# Tuning a nanobody against a MaoC-like domain-containing protein

The starting design is a nanobody that sits on a mostly helical surface of its target, a MaoC-like domain-containing protein from Pseudomonadota. All structures and binding effects described here are computed predictions, not measurements.

Target sequence: MTQPLPPIRIGDTLPACEIRITQDMIDVYAAISGDFNPIHVDAQVAAASAFGGTIAHGCIPMEPVFQSIMRWRNSEALPPDTAIRLRYRAPSRPGDVIRSEASVRSERQLEGRRLIEIGFVCLNQRDERVIDGECELTP

Starting nanobody: QLQLVESGGGLVQAGGSMRLSCAASGFIGDSEVGWHRQAPGKQRELVAKIFVSLTAYDDSVKGRFTISRDNTKNTVYLQMNSLKVEDTAVYYCAALRAKRDILSTYWGQGTQVTVSS

Backbone model:
């Protein structure tokens, strides 16, 4: 990298990122995670449920936040000590487009390390909150 | 069905760099795609994998190899830096794909990477 990243300031917004959720994506994630709960992968069971159809595993709609952080830091990976706390507000379904809105909330020093707190929300195409939370990372 | 074609292999000196490509005949943006390698007389082993933005690497290649994808080209890449003689192997691309609730793994035919001292 031939140019340093800009200074980090409280209130800075991260690049918005989005993902379109598909059933194929959900089925692949079930295989890699081992979570084959029928609500995710069985159309008939899910249609009969209170959800009325299949829903994504919780970490799939988190993907735009990961992408936001990686674009913000111009990196292909999250910082190794990134800690995430999140709250699920609504299910995400095949066909939904989930986007991130994230900003720098605070900064502190811990044992010579600079720690940045990012607050985030994930919204669907109807502007409904599906996730909100925060993460803490070393820039 | 889905076909995967690896390219970019060849001969490189130790310490050098090389980029492998895995081109898919169809959309793989919903798939988990991995690079595997097999040295002569050894078992095939996972090198790196990617699902959307989530990546994982074998410890022997961490910090040296980077997996990435370009969904507009249906292509996954393996950037290999600081190559060592022990990286010499046939490298295979594999995709785990769901279609109509059927999970299948598709393999390419492989590309040879040879690292000389």
């Amino acid at each position: 990298m031939t140019q340093p990243l800009p200074p980090i300031r409280i209130g800075d917004t991260l690049p918005a990122c989005e993902i379109r959720i598909t059933q194929d994506m959900i089925d692949v994630y079930a295989a890699i995670s081992g979570d084959f709960n029928p609500i995710h992968v069985d159309a008939q069971v899910a249609a009969a449920s209170a959800f009325g159809g299949t829903i994504a595993h919780g970490c799939i709609p988190m993907e735009p936040v990961f992408q936001s952080i990686m674009r913000w830091r111009n990196s292909e990976a999250l910082p190794p000590d990134t800690a995430i706390r999140l709250r699920y507000r609504a299910p995400s379904r095949p066909g939904d487009v989930i986007r991130s809105e994230a900003s720098v909330r605070s900064e502190r020093q811990l044992e010579g390390r600079r720690l940045i707190e990012i607050g985030f929300v994930c919204l669907n195409q109807r502007d409904e909150r599906v996730i909100d939370g925060e993460c803490e990372l070393t820039p | 069905q889905l076909q995967l074609v690896e390219s970019g292999g060849g001969l490189v000196q130790a310490g050098g760099s090389m980029r492998l490509s895995c081109a898919a005949s169809g959309f793989i943006g919903d798939s988990e795609v991995g690079w595997h390698r097999q040295a002569p007389g050894k078992q095939r082993e996972l090198v790196a994998k990617i699902f959307v933005s989530l990546t994982a690497y074998d410890d022997s290649v961490k910090g040296r190899f980077t997996i990435s994808r370009d969904n507009t080209k249906n292509t996954v890449y393996l950037q290999m830096n600081s190559l060592k003689v022990e990286d010499t192997a046939v490298y295979y691309c594999a995709a785990l794909r769901a279609k109509r609730d059927i999970l299948s793994t598709y393999w390419g035919q492989g590309t040879q990477v040879t690292v000389s001292s």

Numbering is sequential along each chain and follows no antibody scheme. In CDR2, Phe51 lies against target Met25, Val28, Tyr29 and Ile32, while its neighbours reach target Ile19, Glu63 and Phe66. CDR1 meets target Thr22, Asp24, Met25 and Ile32, and CDR3 runs past target Asp24, Asp27 and Ala31. Framework Thr66 touches target Glu76.

Each step makes one mutation in the baseline, the best nanobody so far, and is judged against it.

## Step 1: Asp101 to Gly

Asp101 in CDR3 sits near target Asp27, which is also negatively charged. With glycine here, predicted affinity rises sharply, and the mutation joins the baseline. Gly101 only grazes Asp27, so the gain probably comes from relieving charge repulsion.

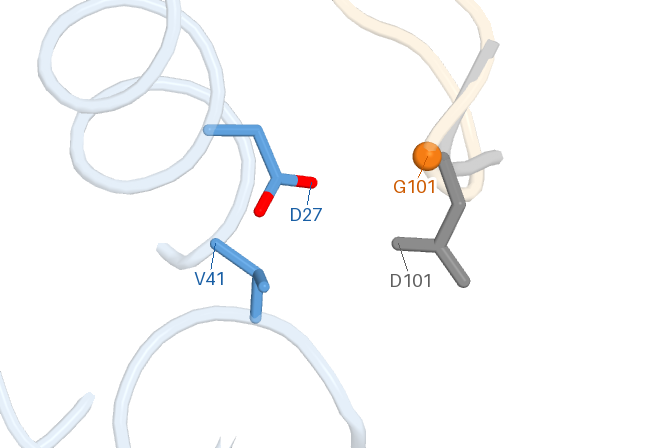
Asp101 to Gly beside target Asp27 and Val41, with the old side chain in gray, the new residue in orange and target residues in blue. Dashes in these pictures mark polar contacts in a single prediction; the text counts only contacts that most of the models share.

## Step 2: Ala98 to Leu

Ala98 in CDR3 rests against target Asp24. Leucine makes the modelled interaction much weaker, so alanine stays. The variant has no reliable pose to inspect, but a bulky hydrophobic group may fit poorly beside this acidic patch.

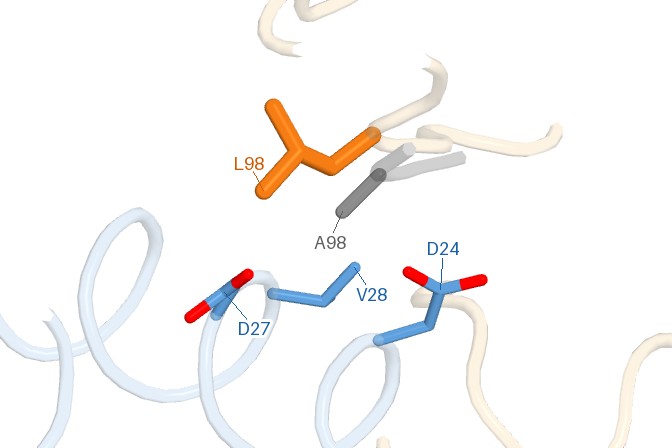
Ala98 to Leu, with target Asp24, Asp27 and Val28.

## Step 3: Ser53 to Arg

Ser53 in CDR2 hydrogen-bonds to target Glu63 and touches target Gln67. Arginine is predicted to impair binding and is dropped. It keeps the Gln67 contact but loses the hydrogen bond, suggesting that an opposite charge cannot replace a small, well-placed hydroxyl.

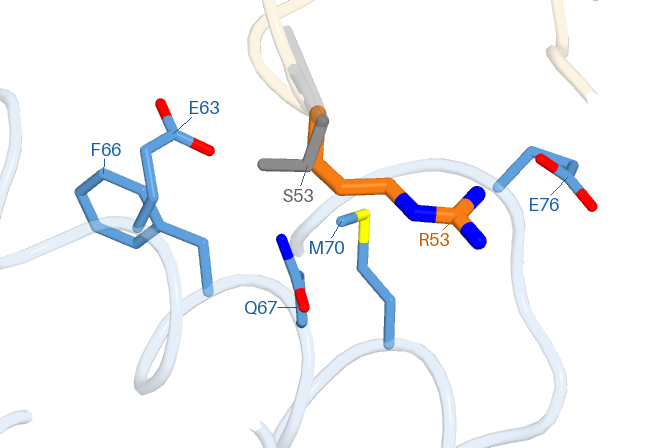
Ser53 to Arg, with target Glu63, Phe66, Gln67, Met70 and Glu76.

## Step 4: Thr55 to Pro

Thr55 in CDR2 makes only glancing contact with target Glu76. Predicted affinity is higher with proline, which is carried forward. Pro55 is just as peripheral, but nanobody Leu54 now reaches target Leu78. Proline restricts the backbone and may hold the loop in a favorable shape.

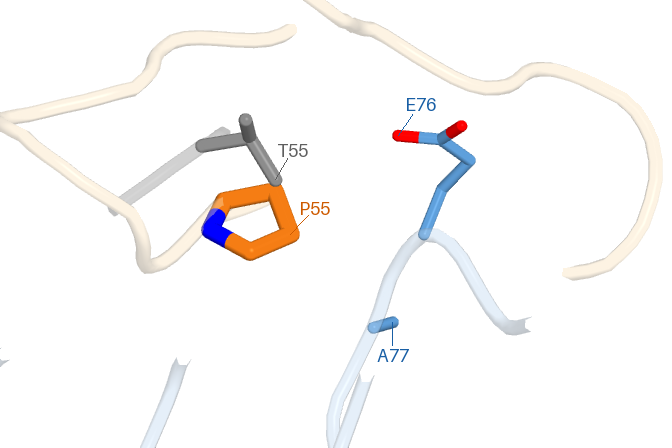
Thr55 to Pro, with target Glu76 and Ala77.

## Step 5: Glu32 to Phe

Glu32 in CDR1 leans on the target's hydrophobic Ile32. When it becomes phenylalanine, predicted affinity falls steeply, and the baseline stands. The ring still meets Ile32, so the contacts do not explain the loss.

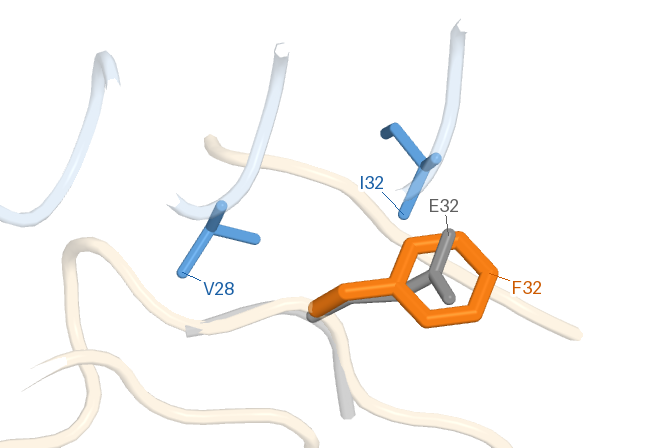
Glu32 to Phe, with target Val28 and Ile32.

## Step 6: Glu32 to Gly

This mutation removes the side chain that lies against target Ile32. The modelled interaction gets far weaker, and glutamate is retained. Gly32 scarcely reaches target Val28 and Ile32, and nanobody Asp30 loses its hydrogen bond to target Thr22. New links from nanobody Arg19 to target Glu76 and nanobody Lys49 to target Ile32 do not compensate. Glutamate may help seat CDR1 in a way that neither glycine nor an aromatic ring can.

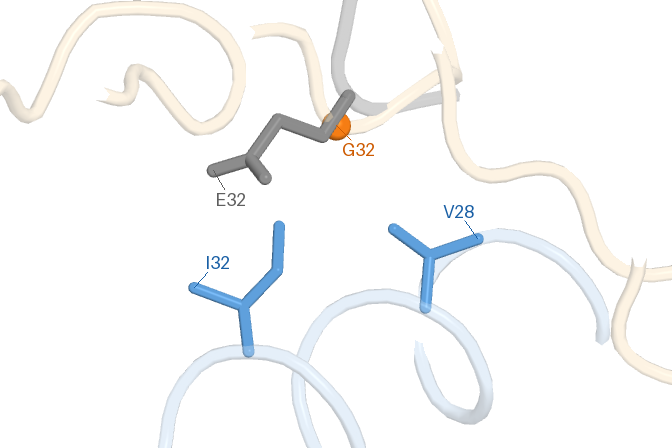
Glu32 to Gly, with target Val28 and Ile32.

## Step 7: Phe51 to Met

Phe51 covers target Met25, Val28, Tyr29 and Ile32. Methionine, also hydrophobic, is predicted to impair binding severely and is rejected. No dependable pose emerges. A flexible chain plausibly fills this patch less well than a flat, rigid ring.

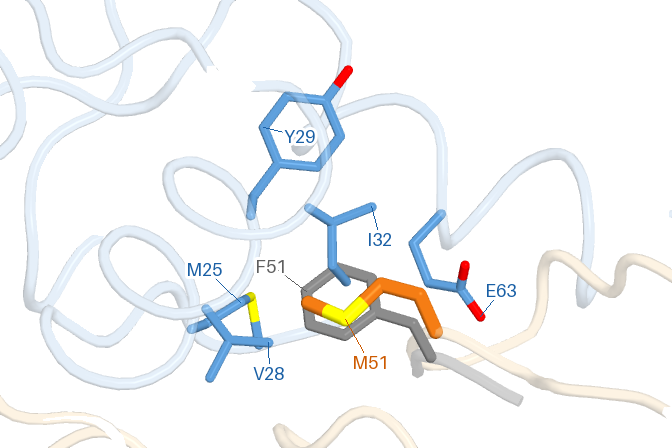
Phe51 to Met, with target Met25, Val28, Tyr29, Ile32 and Glu63.

## Step 8: Pro55 to Ile

The baseline's Pro55 just brushes target Glu76. With isoleucine, predicted affinity is lower, so proline remains. The faint Glu76 contact persists, but nanobody Leu54 leaves target Phe66 and Leu78, and nanobody Val52 leaves target Met25. This supports the idea that position 55 acts through loop shape.

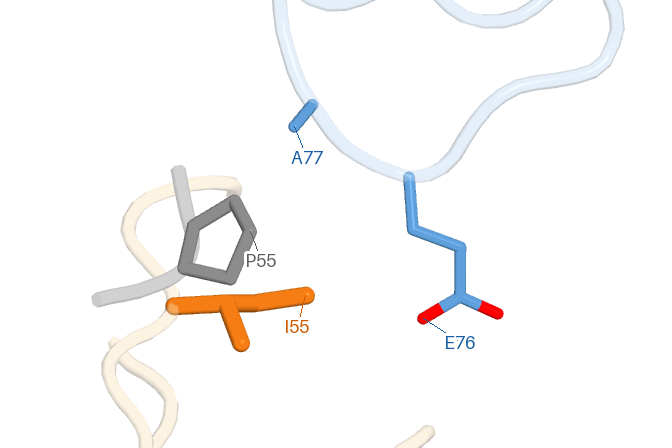
Pro55 to Ile, with target Glu76 and Ala77.

## Step 9: Asp30 to Leu

Asp30 in CDR1 hydrogen-bonds to target Thr22 and lies against target Met25 and the like-charged Asp24. Leucine brings a large fall in predicted affinity and is not kept. Of these contacts it retains only Met25, which nanobody Phe51 and Val52 no longer touch. Nanobody Arg19 and Ser68 gain bonds to target Glu76, but losing the Thr22 anchor apparently outweighs those gains and any relief from repulsion.

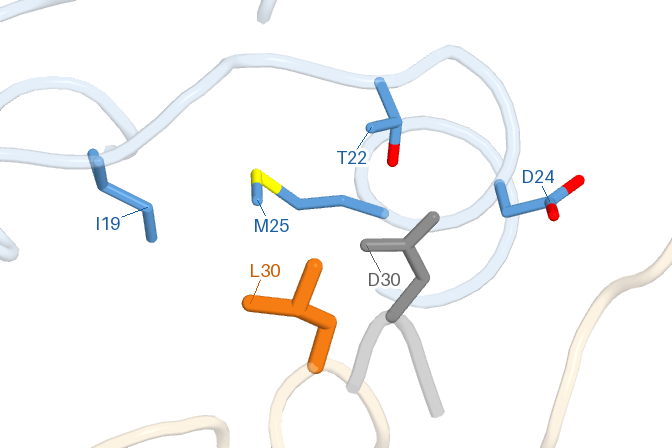
Asp30 to Leu, with target Ile19, Thr22, Asp24 and Met25.

## Step 10: Asp30 to Phe

The same aspartate, bonded to target Thr22, now gives way to an aromatic ring. Predicted affinity is far lower, leaving the baseline unchanged. Phe30 reaches target Ile19 and Met25, but the hydrogen bond disappears and the other contacts rearrange as they do with leucine. Hydrophobic contact seems a poor substitute for this polar anchor.

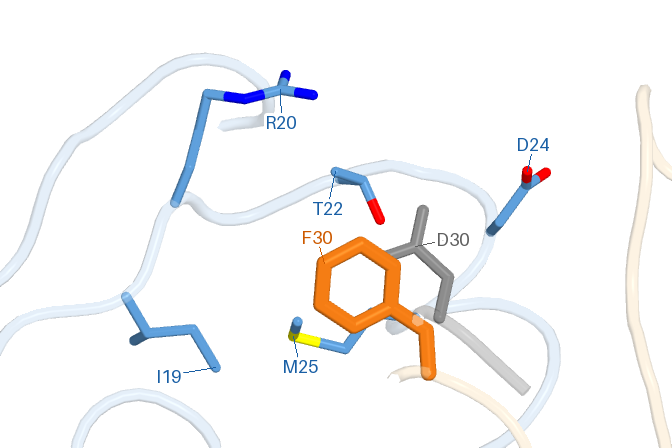
Asp30 to Phe, with target Ile19, Arg20, Thr22, Asp24 and Met25.

## Step 11: Val52 to Gln

Val52 in CDR2 touches target Ile19, Met25 and Glu63. The modelled interaction gets stronger with glutamine, and this variant becomes the baseline.

Gln52 keeps only the Glu63 contact. However, nanobody Ser53 trades target Gln67 for Phe66 and Met70, and framework Arg19 forms a salt bridge with target Glu76. Nanobody Leu54 and Thr66 lose target Leu78 and Glu76, respectively. The benefit may come from this wider resettling of the interface.

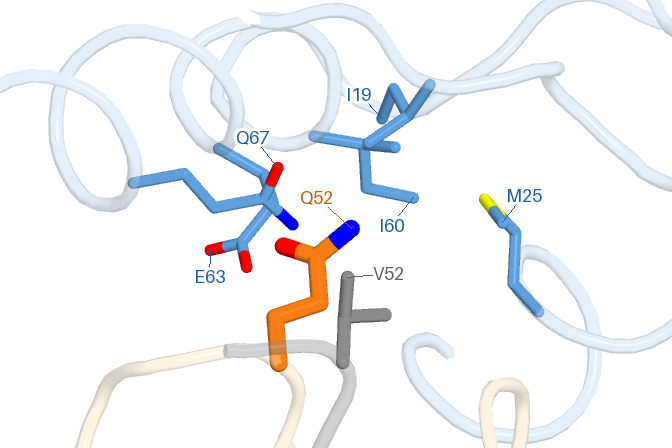
Val52 to Gln, with target Ile19, Met25, Ile60, Glu63 and Gln67.

## Step 12: Ala98 to Ser

Serine adds a hydroxyl to nanobody Ala98, which sits against target Asp24. Predicted affinity is essentially unchanged, and the baseline keeps alanine. Ser98 holds the Asp24 contact and hydrogen-bonds to target Asp27. The new bond may only repay the cost of stripping water from these polar groups.

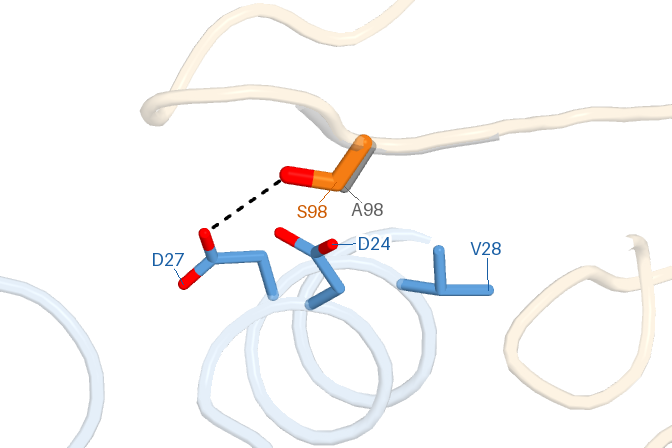
Ala98 to Ser, with target Asp24, Asp27 and Val28.

## Step 13: Leu54 to Pro

Leu54 in CDR2 nestles against target Phe66. Proline makes the modelled interaction much weaker and is discarded. The variant cannot be placed with confidence. Proline may both remove hydrophobic reach and distort the backbone next to nanobody Ser53.

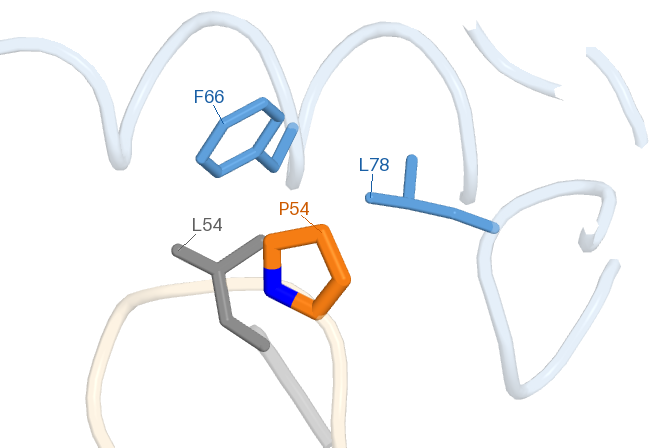
Leu54 to Pro, with the variant laid onto the earlier design's pose beside target Phe66 and Leu78.

## Step 14: Leu54 to Ile

Here the leucine touching target Phe66 is exchanged for its isomer. Predicted affinity falls sharply, so leucine stays. The nanobody shifts position, and Ile54 merely skims target Leu78. Isoleucine branches closer to the backbone, which suggests that shape matters here as well as hydrophobicity.

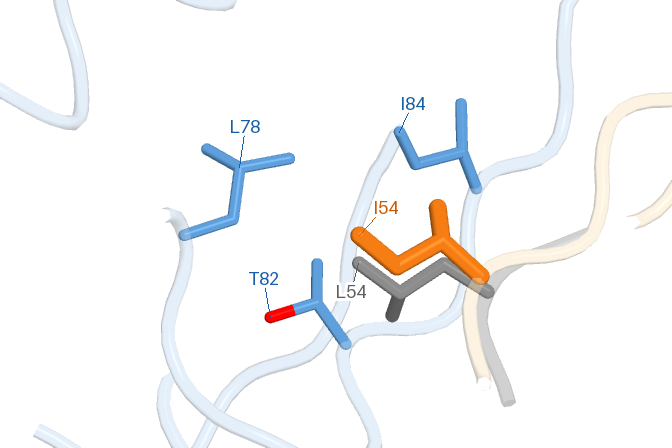
Leu54 to Ile, with the old nanobody laid onto the new pose beside target Leu78, Thr82 and Ile84.

## Step 15: Ala98 to Lys

Lysine puts a positive charge where nanobody Ala98 meets target Asp24. The mutation is predicted to impair binding and is set aside. Lys98 keeps that contact and forms a salt bridge with target Asp27, but nanobody Leu103 loses target Ala31. Across the variants here, room appears limited, with favorable charge perhaps offsetting part of the cost of bulk.

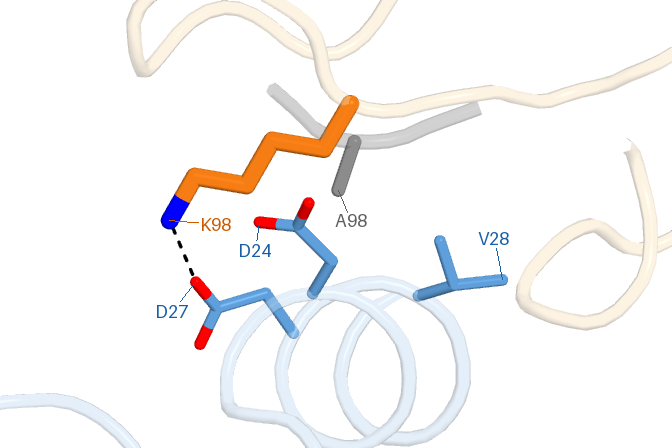
Ala98 to Lys, with target Asp24, Asp27 and Val28.

## Step 16: Gln52 to Arg

The baseline's Gln52 lies against the target's acidic Glu63. With arginine, predicted affinity is much lower, and glutamine is retained. Arg52 touches Glu63 without forming a salt bridge. Nanobody Ser68 gains a hydrogen bond to target Glu76, while nanobody Asp30 loses its packing against target Thr22. These modest changes do not readily explain so large a loss.

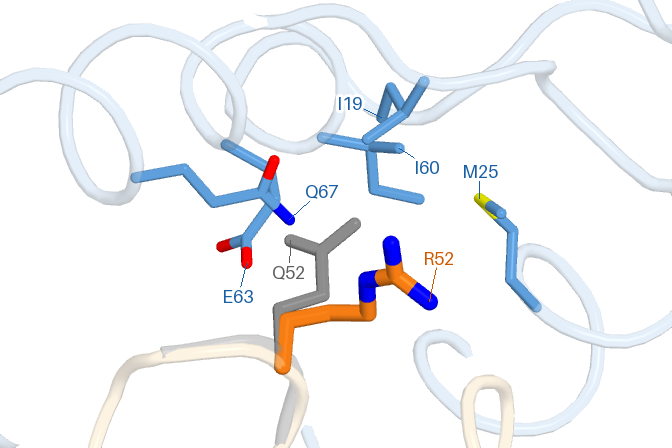
Gln52 to Arg, with target Ile19, Met25, Ile60, Glu63 and Gln67.

## Step 17: Ser53 to Gly

Nanobody Ser53 now makes backbone and side-chain hydrogen bonds to target Glu63 and touches target Phe66 and Met70. The modelled interaction gets far weaker with glycine, so serine remains. No trustworthy pose is available, but loss of the hydroxyl and a looser backbone are plausible causes.

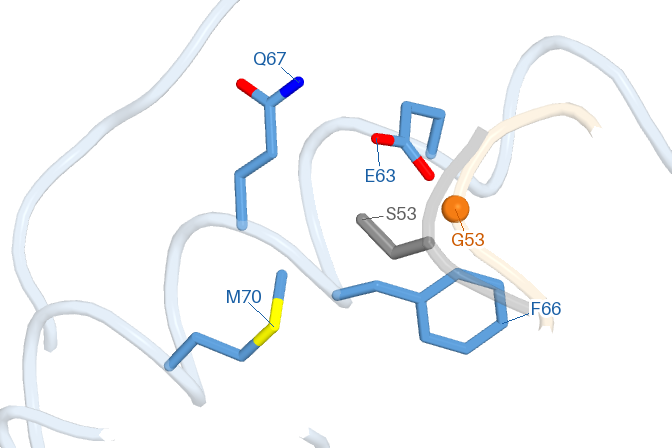
Ser53 to Gly, with the variant laid onto the earlier design's pose beside target Glu63, Phe66, Gln67 and Met70.

## Step 18: Phe51 to Tyr

Tyrosine adds a hydroxyl to the nanobody ring resting on target Met25, Val28, Tyr29 and Ile32. Predicted affinity falls steeply, and phenylalanine stays. The pose is uncertain, but this largely hydrophobic patch may offer the hydroxyl neither space nor a partner.

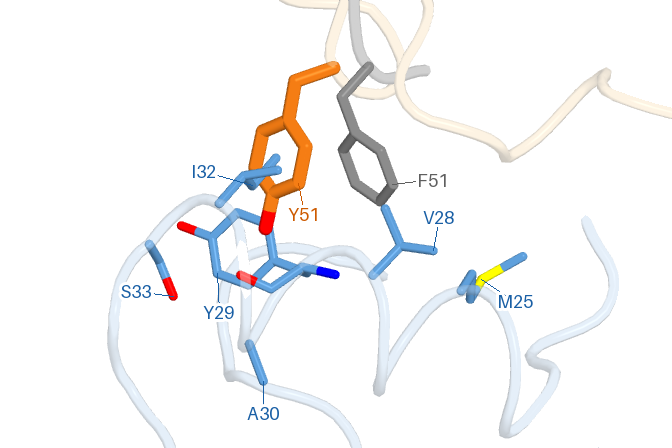
Phe51 to Tyr, with the variant laid onto the earlier design's pose beside target Met25, Val28, Tyr29 and Ile32.

## The combined design: Val52 to Gln, Thr55 to Pro and Asp101 to Gly

The best design in the series carries these three mutations. Its predicted affinity is far higher than that of the starting nanobody, and its interface is modelled with confidence.

Final nanobody: QLQLVESGGGLVQAGGSMRLSCAASGFIGDSEVGWHRQAPGKQRELVAKIFQSLPAYDDSVKGRFTISRDNTKNTVYLQMNSLKVEDTAVYYCAALRAKRGILSTYWGQGTQVTVSS

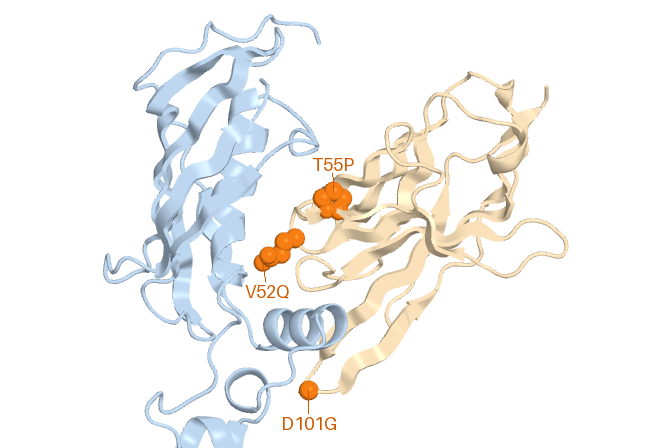
The whole final complex, with the target in pale blue, the nanobody in pale orange and side chains that differ from the start as orange spheres.

## What the predictions favor against this target

CDR2 carries the core of the modelled interface. The predictions favor phenylalanine at nanobody position 51 for the patch around target Val28 and Tyr29, serine at 53 to bond with target Glu63, and leucine at 54 against target Phe66. Even close chemical relatives fare badly at 51 and 54. Glutamine ranks above valine and arginine at 52, and proline is preferred at 55, probably for loop shape.

In CDR1, the predictions favor keeping Asp30 bonded to target Thr22 and Glu32 against target Ile32, and avoiding large hydrophobic replacements. In CDR3, they favor small, uncharged residues facing target Asp24 and Asp27: alanine or serine at 98, and glycine over aspartate at 101.

Although the site is rich in acidic residues, adding a long, positive side chain at nanobody position 52, 53 or 98 lowers predicted affinity. At those positions, fit appears to matter more than opposite charge.